The target is a YchJ-like middle NTF2-like domain-containing protein from Synechococcales.

Target sequence: MPGGFAQDSGPCPCGGGEYSRCCGPLHRQERRAETAEQLMRSRYSAFAKGEVDYLLQTHEPTESRRALRQACRQTRWLGLSILAVDGGGAADLEGTVRFEARHREGVLVETSLFQRRGGTLAGEWFYVRAIELNS

Starting nanobody binder: EVQLLESGGGEVQPGGSLRLSCAASGFTFSDYNMSWYRQAPGKQREWVSEISRGGRTYYAESVKGRFTISRDNAKNTLYLQMSSLRAEDTAVYYCAKSALRGFVGAFIHWGQGTLVTVKP

Predicted structure:
């Protein structure tokens, strides 16, 4: 059922408005991310909401389900700011997003690499790796 | 408590080689993907290489063909064999226990780092 999660109401963790109309449809697989930035925002929200299956589906190579579940439980995310975007649009095969993600213990600044599956414009976006991090 | 101890850094000439090691303890090493990062002065820490728990390897474009990551699960040790070193490879190199890539880098456990200096 659409919206079958108890946490479907309220603001989207990524700051993009109401969850049910922002990242929720992506987590429910009703839509696919259209840009690298949208994918990054939806993965942030997935970590905040514990959407482990979404994280597994949008990342290659796959992480351990147990490790992802543990990560989702260990951090309380407080906000997200996009600092820079390079590529990652409709005509791009890859892109990077530099962002600031705030949590109770501090701030993560990361530049993440995203690519299209199969290296074609028809491919869905997926997360590849963090290419730069603050410590 | 997770502990990661890097070693093997030093000073080399361009074209030289070094082998970095990372001794790991405090967790089940074989269950985790492991990574190397590096940080040059004034720059952000950047990803260099990863080896998955299943043994698949991944490399930054700048080091492909020159660096080889490996692991010995029996010894709880991660390795980075660096060859054809260039001035641009000068950095402190960090071992990272990373169960999570991307977005949740805040959960990466870091070692203290080992300095690699490539002299002109």
């Amino acid at each position: 059922m659409p919206g079958g999660f108890a946490q479907d109401s309220g603001p989207c963790p990524c700051g993009g408005g109401e969850y049910s109309r922002c990242c929720g449809p992506l987590h429910r697989q009703e839509r696919r991310a259209e840009t690298a930035e949208q994918l990054m925002r939806s993965r942030y929200s997935a970590f905040a909401k514990g959407e482990v299956d979404y994280l597994l589906q949008t990342h290659e190579p796959t992480e351990s389900r147990r490790a992802l579940r543990q990560a989702c439980r260990q951090t309380r995310w407080l906000g997200l700011s996009i600092l820079a975007v390079d590529g990652g649009g409709a005509a791009d095969l890859e892109g990077t997003v530099r962002f600031e993600a705030r949590h109770r213990e501090g701030v993560l600044v990361e530049t993440s690499l995203f690519q299209r599956r199969g290296g074609t414009l028809a491919g869905e976006w997926f997360y590849v790796r963090a290419i730069e991090l603050n410590s | 408590e997770v502990q990661l101890l890097e070693s093997g850094g030093g000073e080399v000439q361009p074209g030289g080689s070094l082998r970095l090691s990372c001794a790991a303890s405090g967790f089940t090493f074989s269950d985790y993907n492991m990574s190397w990062y590096r940080q040059a002065p004034g720059k952000q820490r950047e990803w260099v290489s990863e080896i998955s728990r299943g043994g698949r390897t991944y490399y930054a474009e700048s080091v492909k063909g020159r660096f080889t990551i490996s692991r010995d699960n029996a010894k709880n040790t991660l390795y980075l064999q660096m060859s054809s070193l260039r001035a641009e490879d000068t950095a402190v190199y960090y071992c990272a226990k990373s169960a999570l890539r991307g977005f949740v880098g805040a959960f990466i456990h870091w070692g203290q780092g080992t300095l690699v200096t490539v002299k002109p």

All structures and binding effects here are computed predictions, presumably reasonable but not measured.

## Candidate 1

Binder V104 rests on target F47, binder F107 lies against target A71 and T75, and binder R53 has no steady partner. What does R53T+V104W+F107S do to affinity?

Prediction: It lowers it sharply. No reliable binding pose emerges. Crowding at 104 or losing the ring at 107 may contribute.

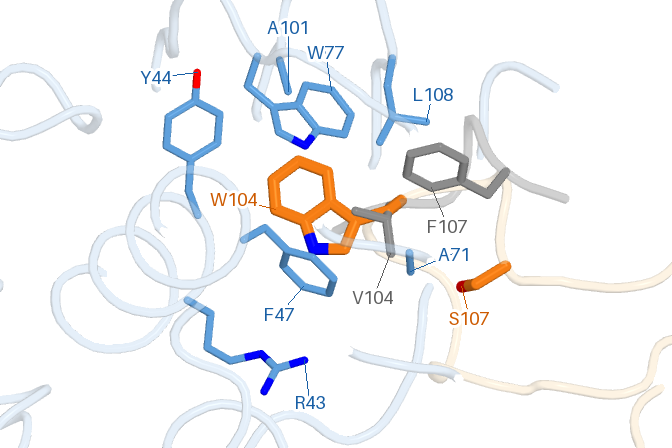
V104W and F107S near target F47, A71 and W77, with old side chains gray, new ones orange and target residues blue. These views use one predicted model apiece and draw its polar contacts as dashes; the text follows the consensus of the predictions, so the two can differ.

## Candidate 2

Binder R101 contacts target H59, P61 and Y127 and salt-bridges E63, while the binder's G102 backbone hydrogen-bonds to target Y127. Is binding lower or higher after R53Y+R101L+G102F?

Prediction: Lower. The binder's placement becomes uncertain, possibly because a ring is too bulky for 102.

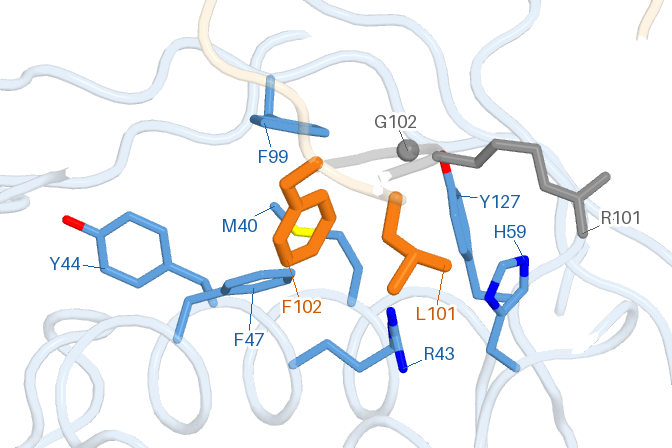
R101L and G102F near target R43, H59 and Y127.

## Candidate 3

Binder F103 sits in a pocket of target M40, Y44, F47, W77, F99 and A101, its backbone bonded to target E110. True or false: F103P changes binding very little.

Prediction: True, and the start remains the current lead. Proline meets target M40, R43, F99 and Y127. New packing elsewhere may offset the lost contacts.

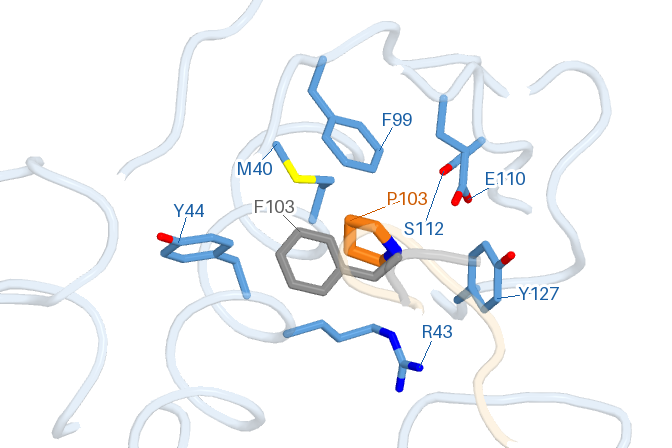
F103P near target M40, R43, F99 and Y127.

## Candidate 4

Binder Y58, in CDR2, lacks a steady contact, while R101, in CDR3, pairs with target E63. Does Y58W+R101F improve complementarity?

Prediction: Yes, binding improves, and this becomes the current lead. W58 lies against target R129, and F101 against target F47, E63, L68 and A71. That mostly nonpolar patch probably suits a ring, though neither mutation is tested alone.

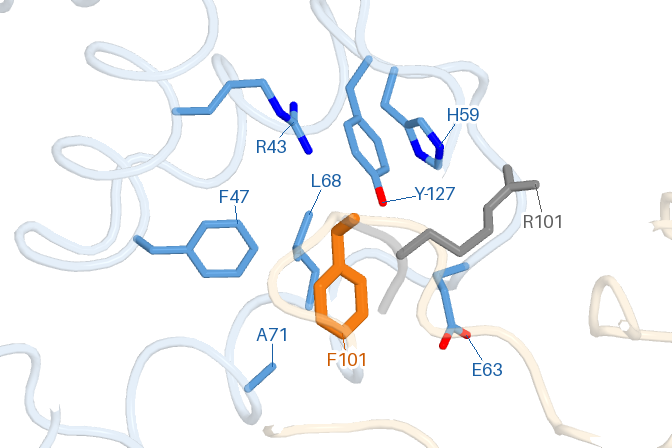
R101F near target F47, E63, L68 and A71.

## Candidate 5

Binder L100 touches target E63 and bonds through its backbone to target H59, as binder G105 does to target E110. Would L100K+G105R strengthen the current lead's grip?

Prediction: No, it weakens it greatly. With no dependable pose, one can only suspect that long, charged side chains disturb the loop's fit.

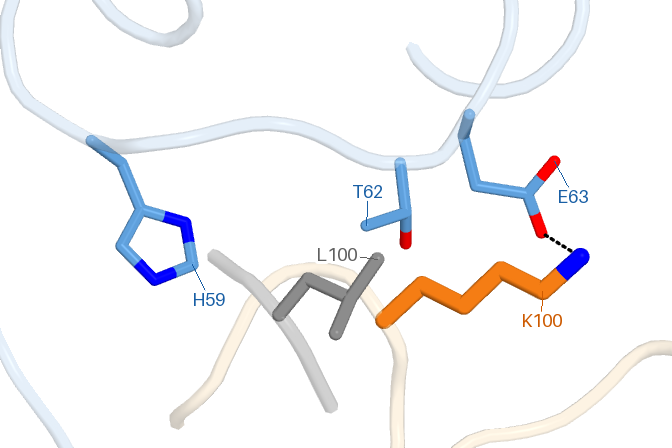
L100K near target H59, T62 and E63.

## Candidate 6

Binder F103 fills its pocket, while binder V104 touches target A130 and L133 and bonds through its backbone to target E110. Does F103W+V104R improve binding?

Prediction: No, it makes binding worse. W103 loses target M40, F99 and A101, and R104 only grazes target T75. The larger side chains may unseat the loop.

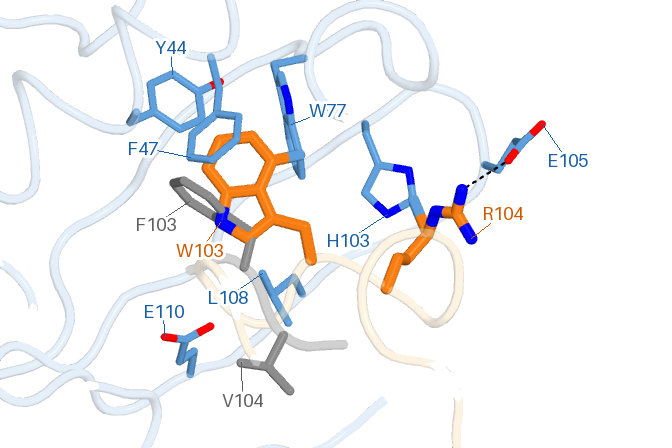
F103W and V104R near target Y44, F47, W77 and L108.

## Candidate 7

Binder R53 brushes target T62, binder F101 covers the nonpolar patch, and binder G105 bonds to target E110. What does R53T+F101P+G105F do to affinity?

Prediction: It lowers it. The pose is unresolved, but adding proline and removing glycine could both restrict CDR3's shape.

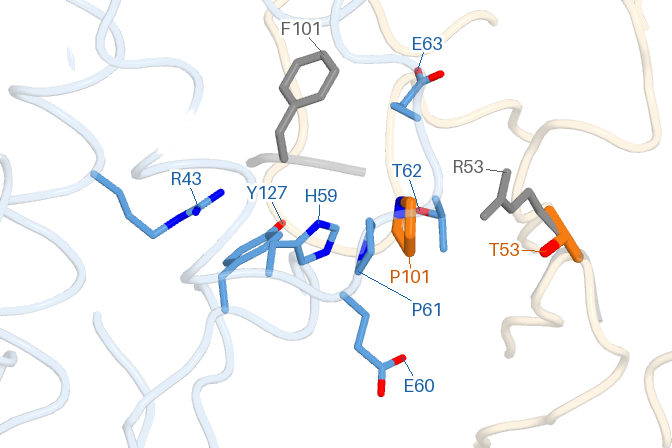
F101P and R53T, overlaid on the current lead's pose, near target R43, H59 and T62.

## Candidate 8

Binder Y32, in CDR1, makes no consistent target contact. Is binding lower or higher after Y32H?

Prediction: Higher, and the mutation is kept. H32 just reaches target T62 and E63, and binder Q44 gains contact with target L133. A smaller polar ring may suit this spot, but such light contacts explain little.

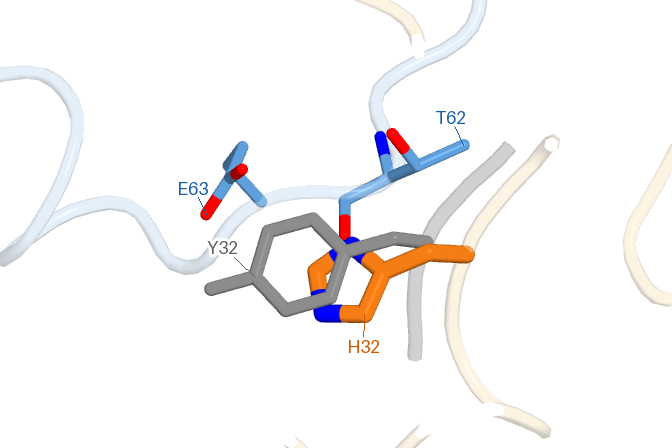
Y32H near target T62 and E63.

## Candidate 9

Binder G102 skims target R43 and Y127, while binder R53 has no steady partner. True or false: R53Q+G102D changes the current lead's binding very little.

Prediction: False; binding improves, and both mutations carry forward. D102 salt-bridges target R43 and touches target F47 and Y127, while Q53 stays free. Charge pairing is a plausible cause, though it is not isolated.

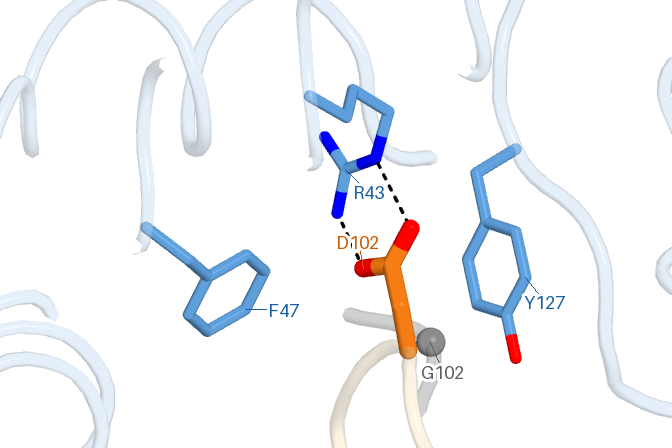
G102D near target R43, F47 and Y127.

## Candidate 10

Binder F101 covers target F47, L68 and A71, and binder A106 grazes target W77 and L108. Does F101N+A106P improve complementarity?

Prediction: No, binding worsens. P106 meets target W77. N101 gains a backbone bond to target Y127 but loses target L68 and A71, suggesting that a small polar side chain covers the patch poorly.

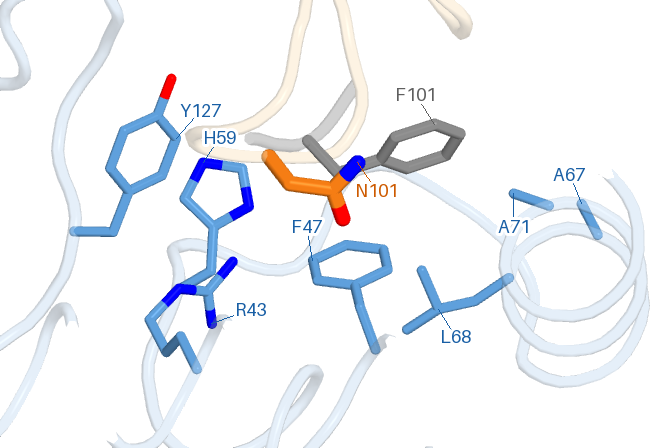
F101N near target F47, L68, A71 and Y127.

## Candidate 11

Binder W58 leans on target R129, and binder F103 occupies the aromatic pocket. Would W58Y+F103Y strengthen the grip?

Prediction: No, it weakens it severely. The pose shifts: Y58 meets target P61, Y103 has no steady contact, and binder D102 loses its salt bridge. The pocket may tolerate an added hydroxyl poorly.

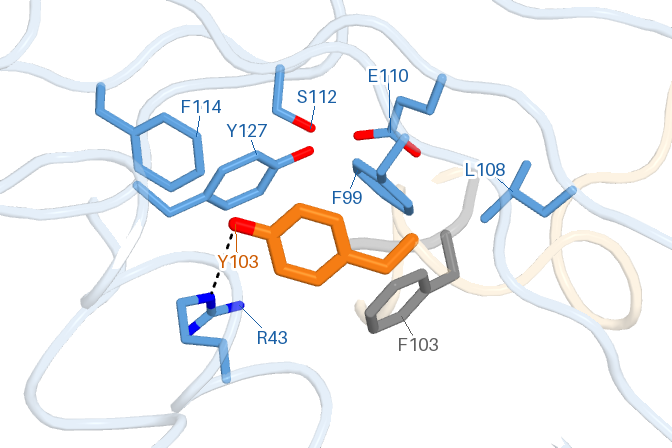
F103Y near target R43, F99, L108 and E110.

## Candidate 12

Binder W58 touches target R129, the binder's L100 backbone bonds to target H59, and binder D102 pairs with target R43. Does W58E+L100G+D102G improve binding?

Prediction: Yes, and this becomes the current lead. E58 salt-bridges target R129, and binder K97 now pairs with target E63. The glycine backbones bond to target H59 and Y127. The new charge pairs and a more flexible loop may together outweigh the lost bridge.

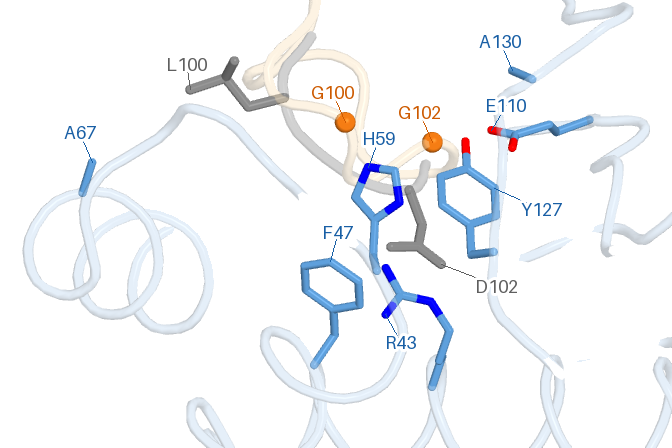
D102G and L100G near target R43, H59 and Y127.

## Candidate 13

Binder F101, F103 and F107 all touch target F47 and its neighbors. What does F101P+F103Y+F107L do to affinity?

Prediction: It lowers it sharply. All three replacements still reach target F47, and Y103 hydrogen-bonds to target W77, but binder G100 loses its bond to target H59. Reduced aromatic packing may matter, though the contacts hardly explain so large a drop.

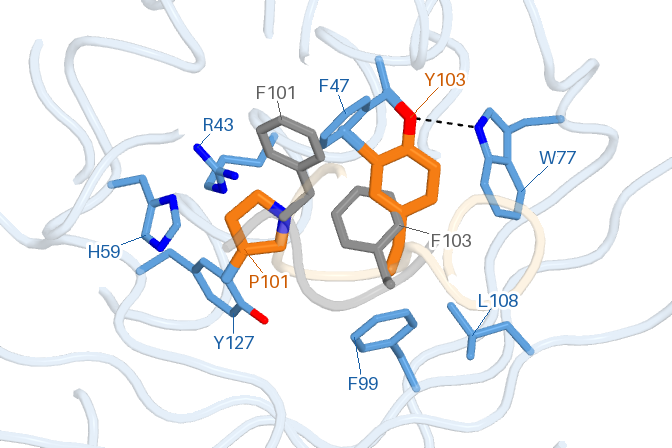
F103Y and F101P near target F47, H59 and W77.

## Candidate 14

Binder E58 pairs with target R129, and binder F101 spans target F47, E63, L68 and A71. Is binding lower or higher after E58P+F101R?

Prediction: Lower. P58 scarcely reaches target R129. R101 salt-bridges target E63, which apparently cannot repay losing both the nonpolar packing and the other charge pair.

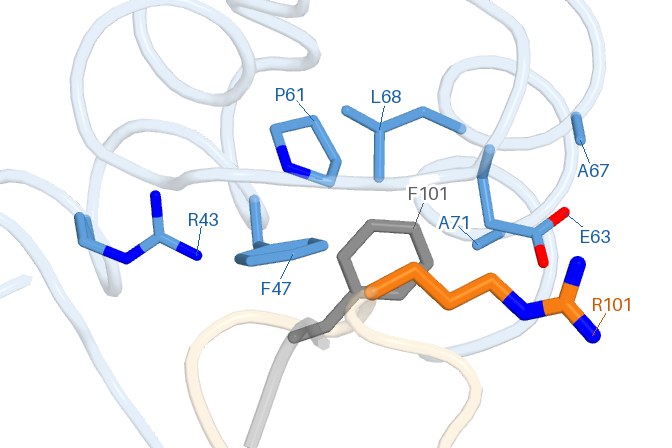
F101R near target F47, E63, L68 and A71.

## Candidate 15

Binder N33 brushes target T62, binder E58 pairs with target R129, and binder F103 fills the pocket. True or false: N33Y+E58Y+F103Y changes binding very little.

Prediction: False; binding deteriorates greatly. Y33 rests on target T62, Y58 only grazes target R129, and Y103 trades its pocket contacts for a backbone bond to target Y127. The lost bridge and packing probably both contribute.

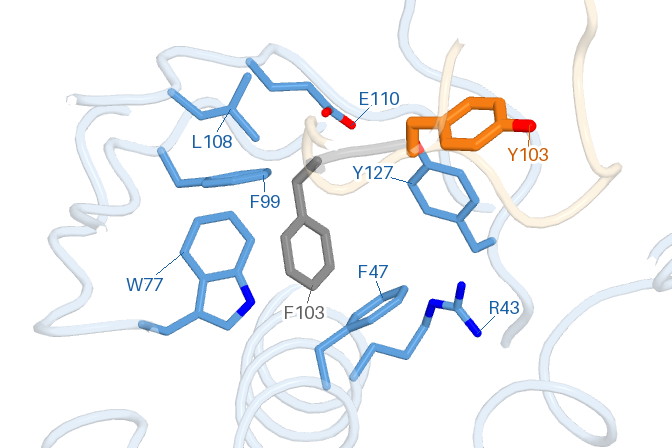
F103Y near target F47, W77, F99 and Y127.

## Candidate 16

Binder F101 covers its patch, and binder F103 touches target R43, Y44, F47, W77 and F99. Does F101Y+F103L improve complementarity?

Prediction: No, binding is essentially unchanged, and the current lead stays. Y101 keeps the patch and L103 keeps all four aromatic partners, which likely preserves the nonpolar fit.

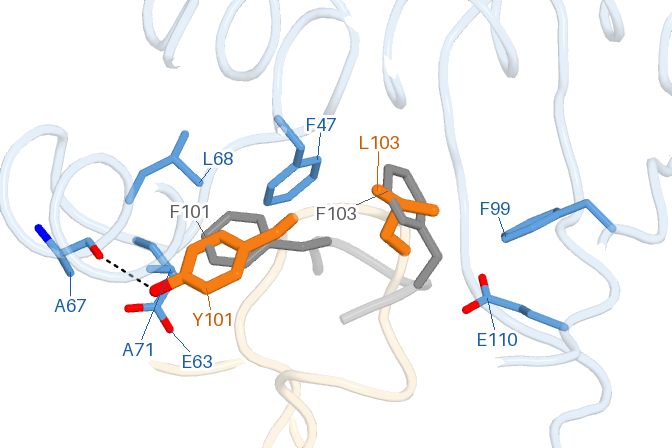
F103L and F101Y near target F47, L68, A71 and F99.

## What the predictions favor

Candidate 12 is the best overall, with far better predicted binding than the start, from which it differs by Y32H+R53Q+Y58E+L100G+R101F.

Final sequence: EVQLLESGGGEVQPGGSLRLSCAASGFTFSDHNMSWYRQAPGKQREWVSEISQGGRTEYAESVKGRFTISRDNAKNTLYLQMSSLRAEDTAVYYCAKSAGFGFVGAFIHWGQGTLVTVKP

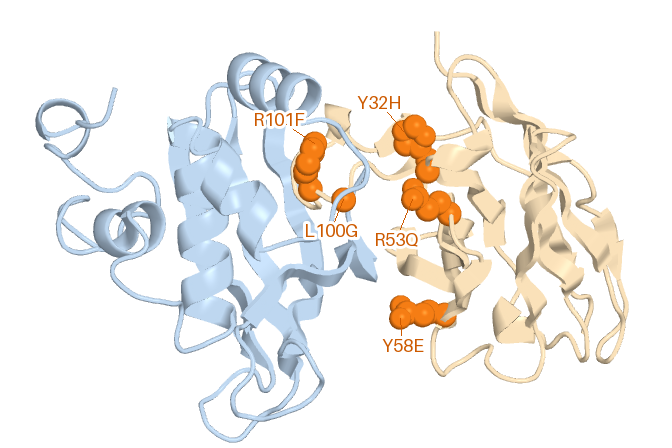
The final complex, with the target pale blue, the binder pale orange and side chains that differ from the start as orange spheres.

The predictions favor a nonpolar CDR3 cluster around target F47: an aromatic ring at binder 101 and phenylalanine at 103, supported by V104 and F107. Leucine and proline also appear tolerated at 103. Glycines at binder 100 and 102 suffice for backbone bonds, though aspartate also fits at 102.

Around this core, the best model pairs binder E50 and E58 with target R129, and binder K97 with target E63. Histidine is favored over tyrosine at binder 32. The binder's framework R45 and W47, never varied, make backbone bonds to the target strand at L133 and I131.

The predictions argue against tyrosine at binder 103, proline or asparagine at 101, and bulky replacements at 102, 104 or 105. Each of these appears only alongside other mutations, so its individual cost remains an inference.